Fitting a nanobody to an HdeA/HdeB family protein

A surface that mixes aromatic rings with charged and polar groups poses a double problem. A binder has to cover the rings closely enough to displace water, while offering new partners to any polar groups it buries along the way. The largely helical site on this HdeA/HdeB family protein from Rhodobacterales is such a surface, and the binder here is a nanobody.

The target sequence: MTRIALALLLLATPALAQETKEASCGYQAQVIRAIQEARMDRVKLRDVMKVIVASNPPWPANYSKAIPTYAPWVYDQKMRDLRKTDLGTSFEQQCLEQWELIQEQQKQLGN

The starting nanobody: EVQLVESGGGVVQPGGSLRLSCVASRIISSSNAMAWYRQTPGNQRDWLATILPLNIGVYADSVKGRFTVSRDNAKNTVYLQMNSLRPEDTALYYCRDVDGDYWGQGTLVTVSS

Modelled complex:
């Protein structure tokens, strides 16, 4: 949760000045859902970045840099599993649950 | 070409724990997605977990909360910590380099009273 004073200042500052784990995990989940949708539409892995960026996605533009990072994982899933599993929701839950560990591992392994 | 070698499999009782290791023959980037799969006889390989860049682990529902994937890039090693093991976890476990389409030979885990 952001500080109350910071929340009031956010009315006067850029929307991306402060990001919570909820916002970060949520945007990344949106990216993953878009990749899953593209694969179910038979977009080739090499084209998925261009197709998604061209759709004018709703997340802050810097999150689009994660598309090549997540796309191989989404394209590695069986199509039947993609039809029944929302990978974005699964990612978001695990991102939120693992947030503190992820941040500590980044600091320790940020090689 | 990357060679992946799994280890750490064995026989454990239900409720027990094992830690599997997957050592890569070449340096793998922290930006690579590395995954664990398992296979029982007569079935396709089932995805279990993937460690994504930023060391985010994602998990199949069947193992969420019991298994943890991690990596040590200095040792070119990916781990699968398996806790609260059940008889249905008995399988041959494979490591996979998702980006390069490489598989290990597998390590056997048997959960049996």
């Amino acid at each position: 949760m952001t500080r109350i004073a910071l929340a009031l200042l956010l009315l006067a500052t850029p929307a991306l000045a402060q990001e919570t784990k909820e916002a970060s995990c949520g945007y990344q989940a949106q990216v993953i859902r878009a990749i899953q949708e593209a694969r179910m539409d038979r977009v080739k892995l090499r084209d998925v970045m261009k197709v998604i960026v061209a759709s004018n996605p709703p997340w802050p533009a810097n999150y689009s840099k994660a598309i090549p990072t997540y796309a191989p994982w989404v394209y590695d899933q069986k199509m039947r599993d993609l039809r029944k599993t929302d990978l974005g929701t699964s990612f978001e839950q695990q991102c939120l649950e693992q947030w503190e560990l992820i941040q500590e591992q980044q600091k320790q392994l940020g090689n | 070409e990357v060679q992946l070698v799994e280890s750490g499999g064995g026989v454990v009782q239900p409720g027990g724990s094992l830690r599997l290791s997957c050592v890569a023959s070449r340096i793998i980037s922290s930006s690579n997605a590395m995954a664990w799969y398992r296979q029982t006889p007569g079935n396709q390989r089932d995805w279990l977990a993937t460690i994504l860049p930023l060391n985010i682990g994602v998990y199949a529902d069947s193992v969420k909360g019991r298994f943890t994937v991690s990596r040590d890039n200095a040792k070119n090693t990916v781990y699968l910590q398996m806790n609260s093991l059940r008889p249905e976890d008995t399988a041959l476990y494979y490591c996979r380099d998702v980006d390069g389409d490489y598989w290990g030979q597998g390590t056997l885990v048997t959960v049996s009273s």

Every structure and outcome below comes from a computer prediction, with nothing measured at the bench. Residues are numbered sequentially along each chain, rather than by an antibody scheme. Each mutant is built from and compared with the best design so far, called the template.

At the start, the nanobody's second binding loop, CDR2, covers an aromatic patch formed by target Tyr70, Trp73 and Phe91. Its third loop, CDR3, meets target Pro72 and Asp76. The framework contributes too: binder Trp47 lies against target Trp73, binder Tyr37 hydrogen-bonds to target Asp76, and binder Asp46 forms a salt bridge with target Lys78.

The first mutant carries Leu52Gln in CDR2, and the modelled interface deteriorates sharply. Leucine touches target Tyr70, Trp73 and Phe91, whereas the mutant cannot be placed reliably on the target. A polar amide probably pays a price for leaving water that these rings do not repay.

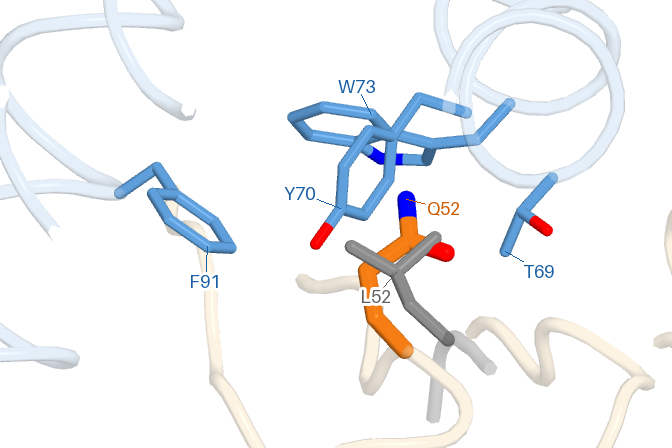
Leu52Gln, with the old side chain in gray, the new one in orange, and target Thr69, Tyr70, Trp73 and Phe91 in blue. These views use one predicted model apiece and draw its polar contacts as dashes; some don't hold up in repeat predictions, and the text doesn't count them.

With Leu52Asn, the modelled interface deteriorates as well. Asparagine has roughly leucine's branched shape, yet no dependable binding arrangement emerges. Shape alone seems insufficient for the aromatic patch when the side chain is polar.

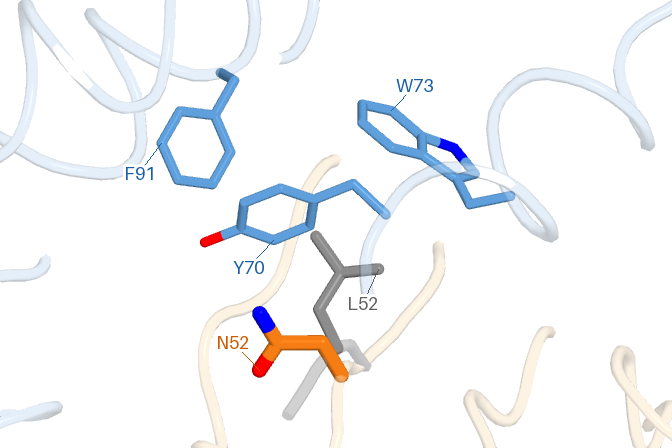
Leu52Asn, laid onto the template's pose beside target Tyr70, Trp73 and Phe91.

Combining Leu52Trp with Asp99Arg in CDR3 makes the modelled interface deteriorate severely. The nanobody's placement becomes uncertain. Tryptophan may be too large for leucine's space, while arginine reverses the charge of a residue that only grazes target Pro72. Either mutation could be responsible.

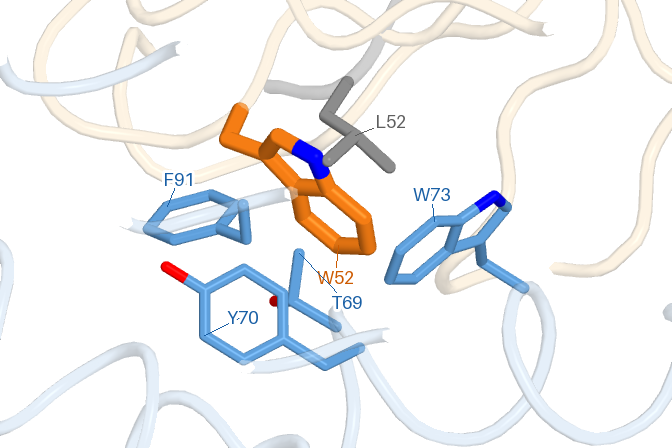
Leu52Trp with target Thr69, Tyr70, Trp73 and Phe91.

Gly57Ala adds a methyl group to CDR2, and the modelled interface deteriorates. The glycine backbone hydrogen-bonds to target Gln98, but the mutant has no trustworthy pose to inspect. Glycine can adopt backbone angles that strain other residues, and the loop may rely on that freedom.

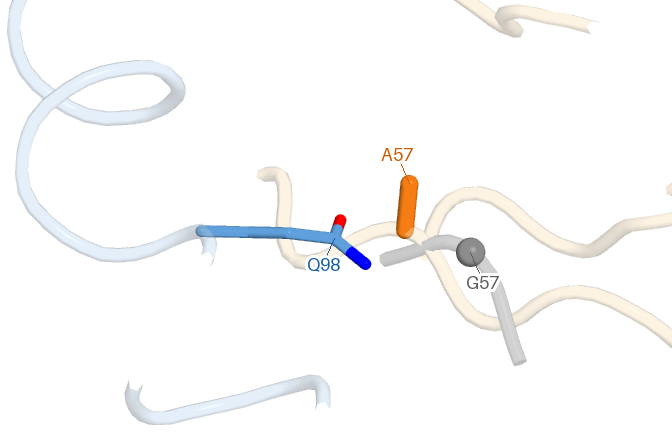
Gly57Ala beside target Gln98.

When Gly57Asn is paired with Arg96Val in CDR3, the modelled interface deteriorates. This mutant replaces the glycine that bonds to target Gln98 and removes the charge that pairs with target Asp76. The prediction settles on no clear complex, and the two effects cannot be separated.

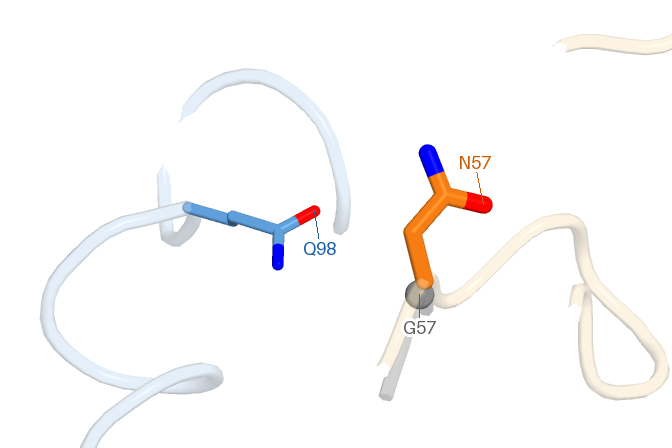
Gly57Asn near target Gln98.

Thr50Ile, in CDR2, leaves the modelled interface essentially unchanged. Both side chains rest on target Trp73, and binder Tyr37 gains some packing against target Asp76. Threonine's hydroxyl appears dispensable, but extra hydrocarbon brings no clear benefit. The starting design remains the template.

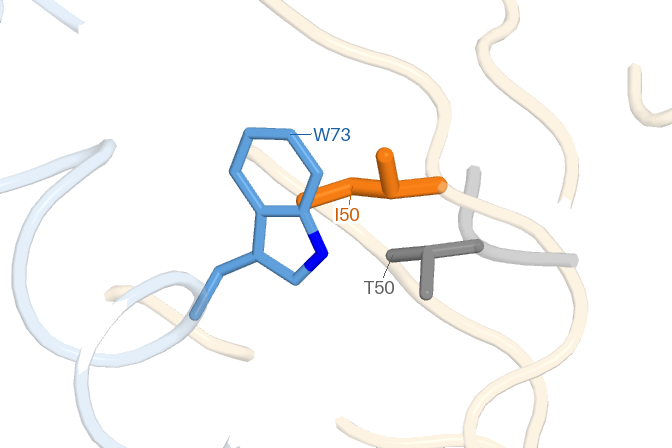
Thr50Ile against target Trp73.

With Arg96His in CDR3, the modelled interface improves. The salt bridge to target Asp76 becomes a hydrogen bond, and another salt bridge, from binder Lys64 to target Glu97, disappears. These contacts do not readily explain the gain, though the shorter histidine may cost less to hold still. This mutant becomes the template.

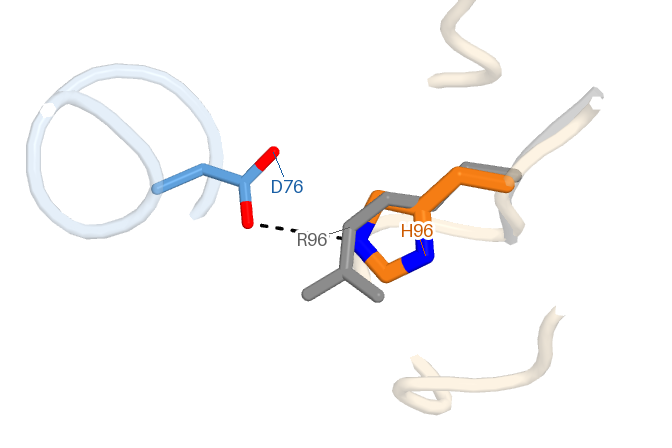
Arg96His beside target Asp76.

Leu54Phe puts a ring into CDR2, and the modelled interface deteriorates. Leucine only brushes target Ile102, while phenylalanine settles against target Gln106 and Leu109, and binder Asn55 reaches target Gln105. The added contacts leave the loss unexplained, a reminder that touching more of the target need not help.

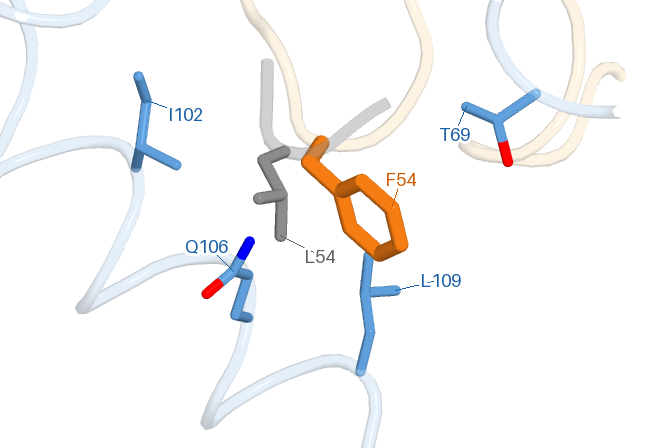
Leu54Phe with target Thr69, Ile102, Gln106 and Leu109.

After Thr50Lys, the modelled interface deteriorates steeply. Threonine sits against target Trp73, and with lysine there is no convincing docked arrangement. Since isoleucine is tolerated here, the likely trouble is lysine's length or the cost of burying its charge.

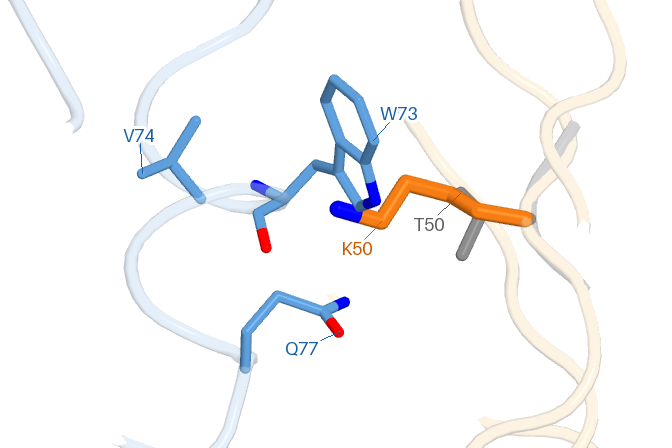
Thr50Lys, superimposed on the template's pose with target Trp73, Val74 and Gln77.

Val98Gly removes a CDR3 side chain, and the modelled interface deteriorates greatly. In the template, valine nestles against target Pro72 and Asp76; without it, the nanobody's position is unresolved. Glycine presumably gives up that nonpolar cover and may also loosen the loop.

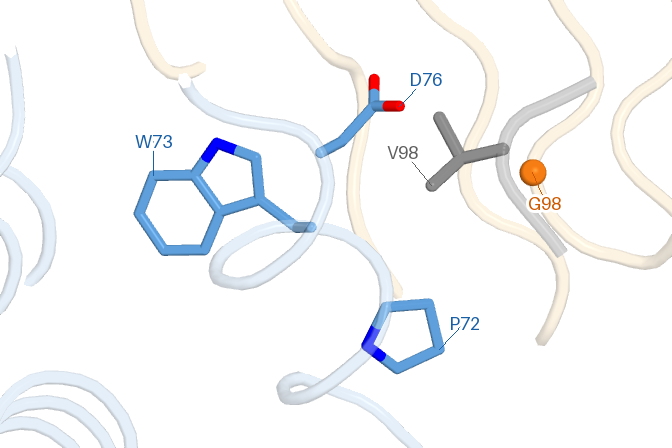
Val98Gly, laid onto the template's pose with target Pro72, Trp73 and Asp76.

Pro53Val, in CDR2, causes the modelled interface to deteriorate. Valine keeps the contact with target Thr69, and binder Leu54 and Asn55 gain contacts with target Gln106 and Gln105. However, binder Gly57 loses its backbone hydrogen bond to target Gln98. Proline's ring restricts the backbone, so it may help set the shape of the whole loop.

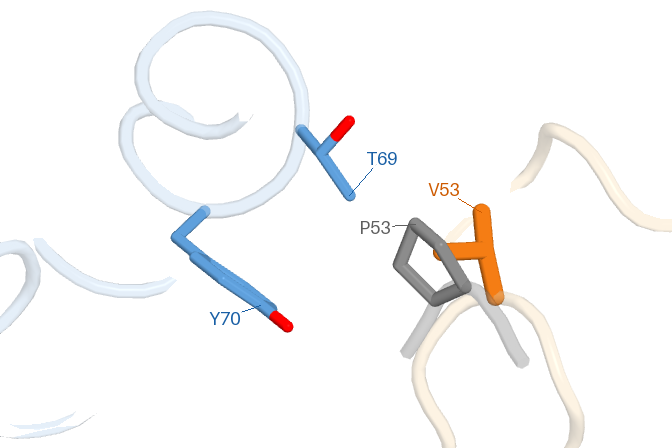
Pro53Val beside target Thr69 and Tyr70.

With His96Tyr, the modelled interface deteriorates sharply. Histidine hydrogen-bonds to target Asp76, and although tyrosine could do so in principle, the mutant yields no reliable complex. Its longer, rigid side chain may put the donor in an unsuitable place, whereas arginine can bend to fit.

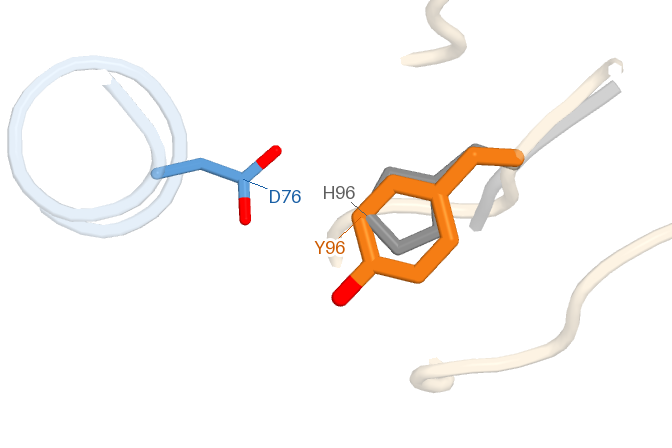
His96Tyr near target Asp76.

Asn55Gly removes a CDR2 side chain, and the modelled interface improves. Asparagine hardly reaches target Gln98, and glycine only skims target Gln98, Leu101 and Gln105. Next door, though, binder Leu54 now leans on target Gln106. The benefit may be indirect, with glycine letting the loop turn more comfortably. The new template carries Gly55 and His96.

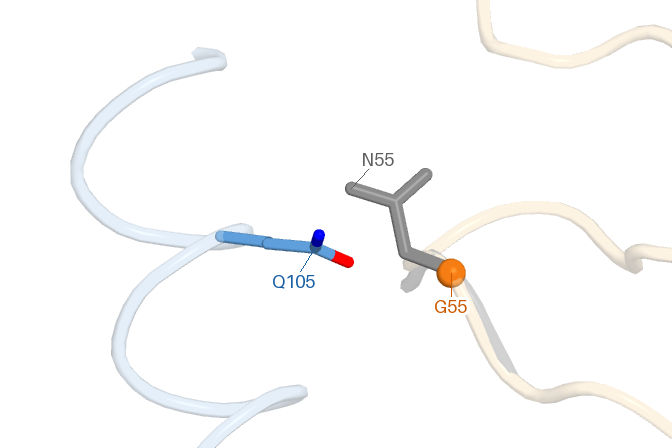
Asn55Gly beside target Gln105.

On this template, Leu52Phe makes the modelled interface deteriorate. Phenylalanine still meets target Tyr70, Trp73 and Phe91, and binder Ile56 adds a contact with target Cys95. But target Asp76 loses its hydrogen bonds from binder Tyr37 and its packing with binder Val98. The larger ring may shift the nanobody enough to disturb another part of the site.

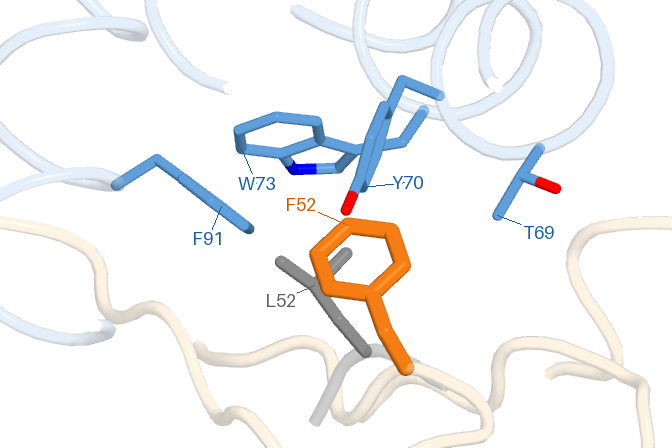
Leu52Phe among target Thr69, Tyr70, Trp73 and Phe91.

Asp99Thr takes a negative charge out of CDR3, and the modelled interface deteriorates. In this template aspartate lies against target Pro72, which threonine scarcely reaches. Losing that fit is a plausible cause, and a new contact between binder Ile56 and target Cys95 apparently does not compensate.

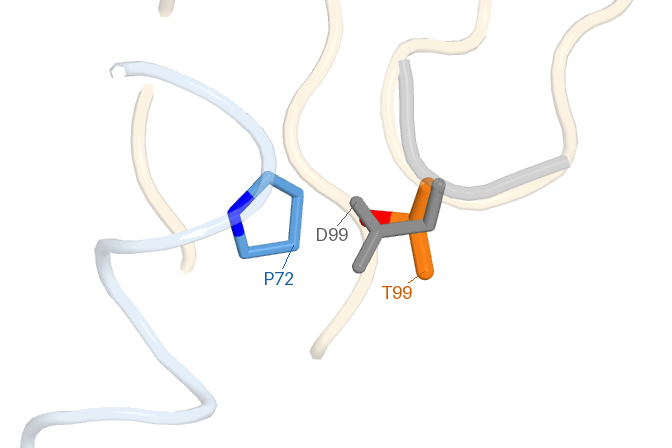
Asp99Thr next to target Pro72.

With Leu52Phe and His96Arg together, the modelled interface deteriorates severely. Phenylalanine covers the aromatic patch, arginine restores the salt bridge to target Asp76, and binder Ile56 touches target Cys95. Yet binder Tyr37 lets go of the target Asp76 backbone, the backbone of binder Arg45 loses its hydrogen bond to target Lys78, and binder Leu54 leaves target Gln106. The drop exceeds that of Leu52Phe alone, suggesting that arginine adds a cost in this setting.

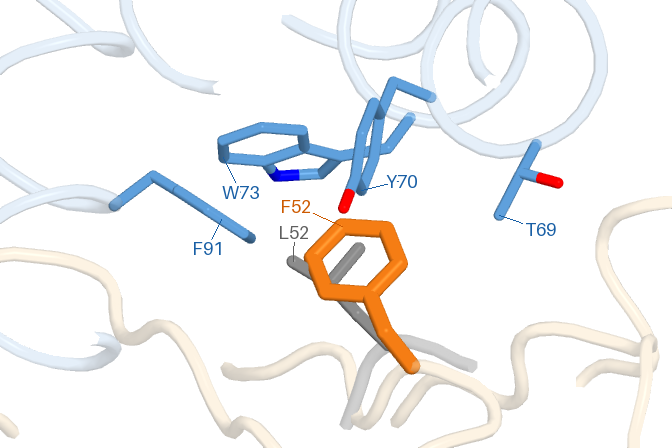
Leu52Phe in the double mutant, with target Thr69, Tyr70, Trp73 and Phe91.

With Leu54Gln and His96Arg together, the modelled interface improves. Where leucine leans on target Gln106, glutamine lies against target Tyr70 and hydrogen-bonds to it, a natural pairing for an amide and a ring bearing a hydroxyl. Arginine presses against target Asp76 and forms the salt bridge, while binder Ile56 gains target Cys95. The earlier results with arginine make glutamine the tempting explanation, but it is never tested alone, so the gain belongs to the pair. Both enter the template, alongside Gly55.

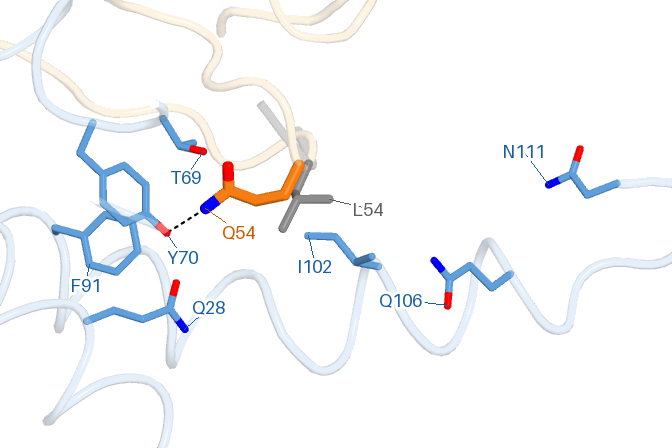
Leu54Gln with surrounding target residues, including Thr69, Tyr70, Phe91, Ile102 and Gln106.

When Leu52Phe is made in this new background, the modelled interface deteriorates. The ring keeps leucine's aromatic partners, but binder Gln54 no longer packs against target Tyr70. Hydrogen bonds also vanish between binder Tyr37 and the target Asp76 backbone, and between the binder Arg45 backbone and target Lys78. Extra bulk again seems to be paid for elsewhere.

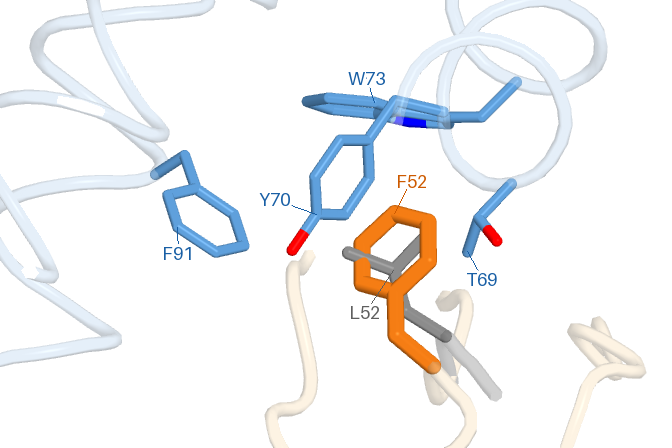
Leu52Phe beside target Thr69, Tyr70, Trp73 and Phe91.

Gly57Phe introduces a large CDR2 side chain, and the modelled interface deteriorates. The backbone hydrogen bond to target Gln98 gives way to a glancing contact with target Gln94. Binder Gln44 gains packing with target Lys78, and binder Tyr59 and Lys64 gain contacts with target Gln94, but binder Leu52 loses target Phe91 and binder Gln54 loses target Tyr70. As with the smaller replacements, a loop shape that depends on glycine would fit the result.

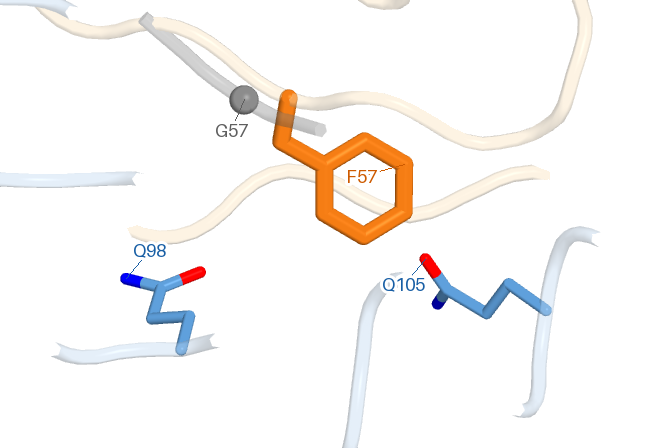
Gly57Phe with target Gln98 and Gln105.

The best design overall is the template produced by Leu54Gln with His96Arg. Because position 96 has returned to arginine, it differs from the start only by Leu54Gln and Asn55Gly. Its modelled interface is greatly improved over the starting one and is predicted with confidence.

The final nanobody: EVQLVESGGGVVQPGGSLRLSCVASRIISSSNAMAWYRQTPGNQRDWLATILPQGIGVYADSVKGRFTVSRDNAKNTVYLQMNSLRPEDTALYYCRDVDGDYWGQGTLVTVSS

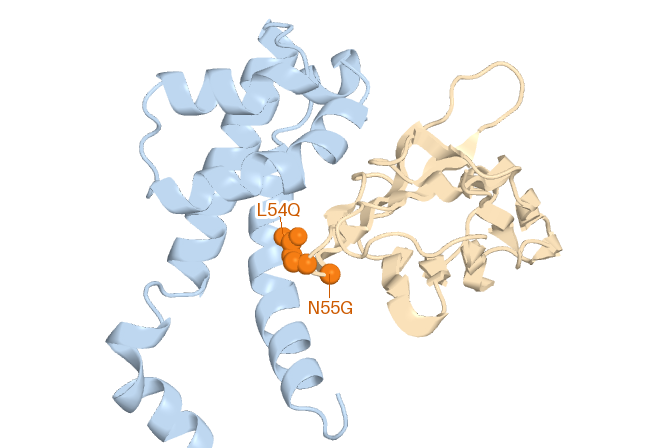
The final complex, with the target in pale blue, the binder in pale orange, and the side chains that differ from the start as orange spheres.

The predictions favor a binder that covers the target's aromatic patch with closely fitted nonpolar side chains. Binder Leu52 spans target Tyr70, Trp73 and Phe91, supported by binder Trp47, Ile56 and Val58, while position 50 accepts threonine or isoleucine. Around this core, they favor proline at binder position 53 and glycine at 55 and 57, probably for loop shape, with the Gly57 backbone bonding to target Gln98. Glutamine at 54, tested only together with Arg96, supplies a polar partner for target Tyr70.

On the charged side of the site, the favored designs meet target Asp76 with binder Tyr37 and either histidine or arginine at 96, and target Lys78 with binder Asp46 and the Arg45 backbone. Binder Val98 and Asp99 cover target Pro72. The binder changes to avoid, by these predictions, are amides or aromatic rings at 52, lysine at 50, valine at 53, phenylalanine at 54, added side chains at 57, tyrosine at 96, glycine at 98 and threonine at 99. Above all, they favor keeping the aromatic patch and the polar contacts engaged together, since a mutation that fits locally can still loosen another part of the interface.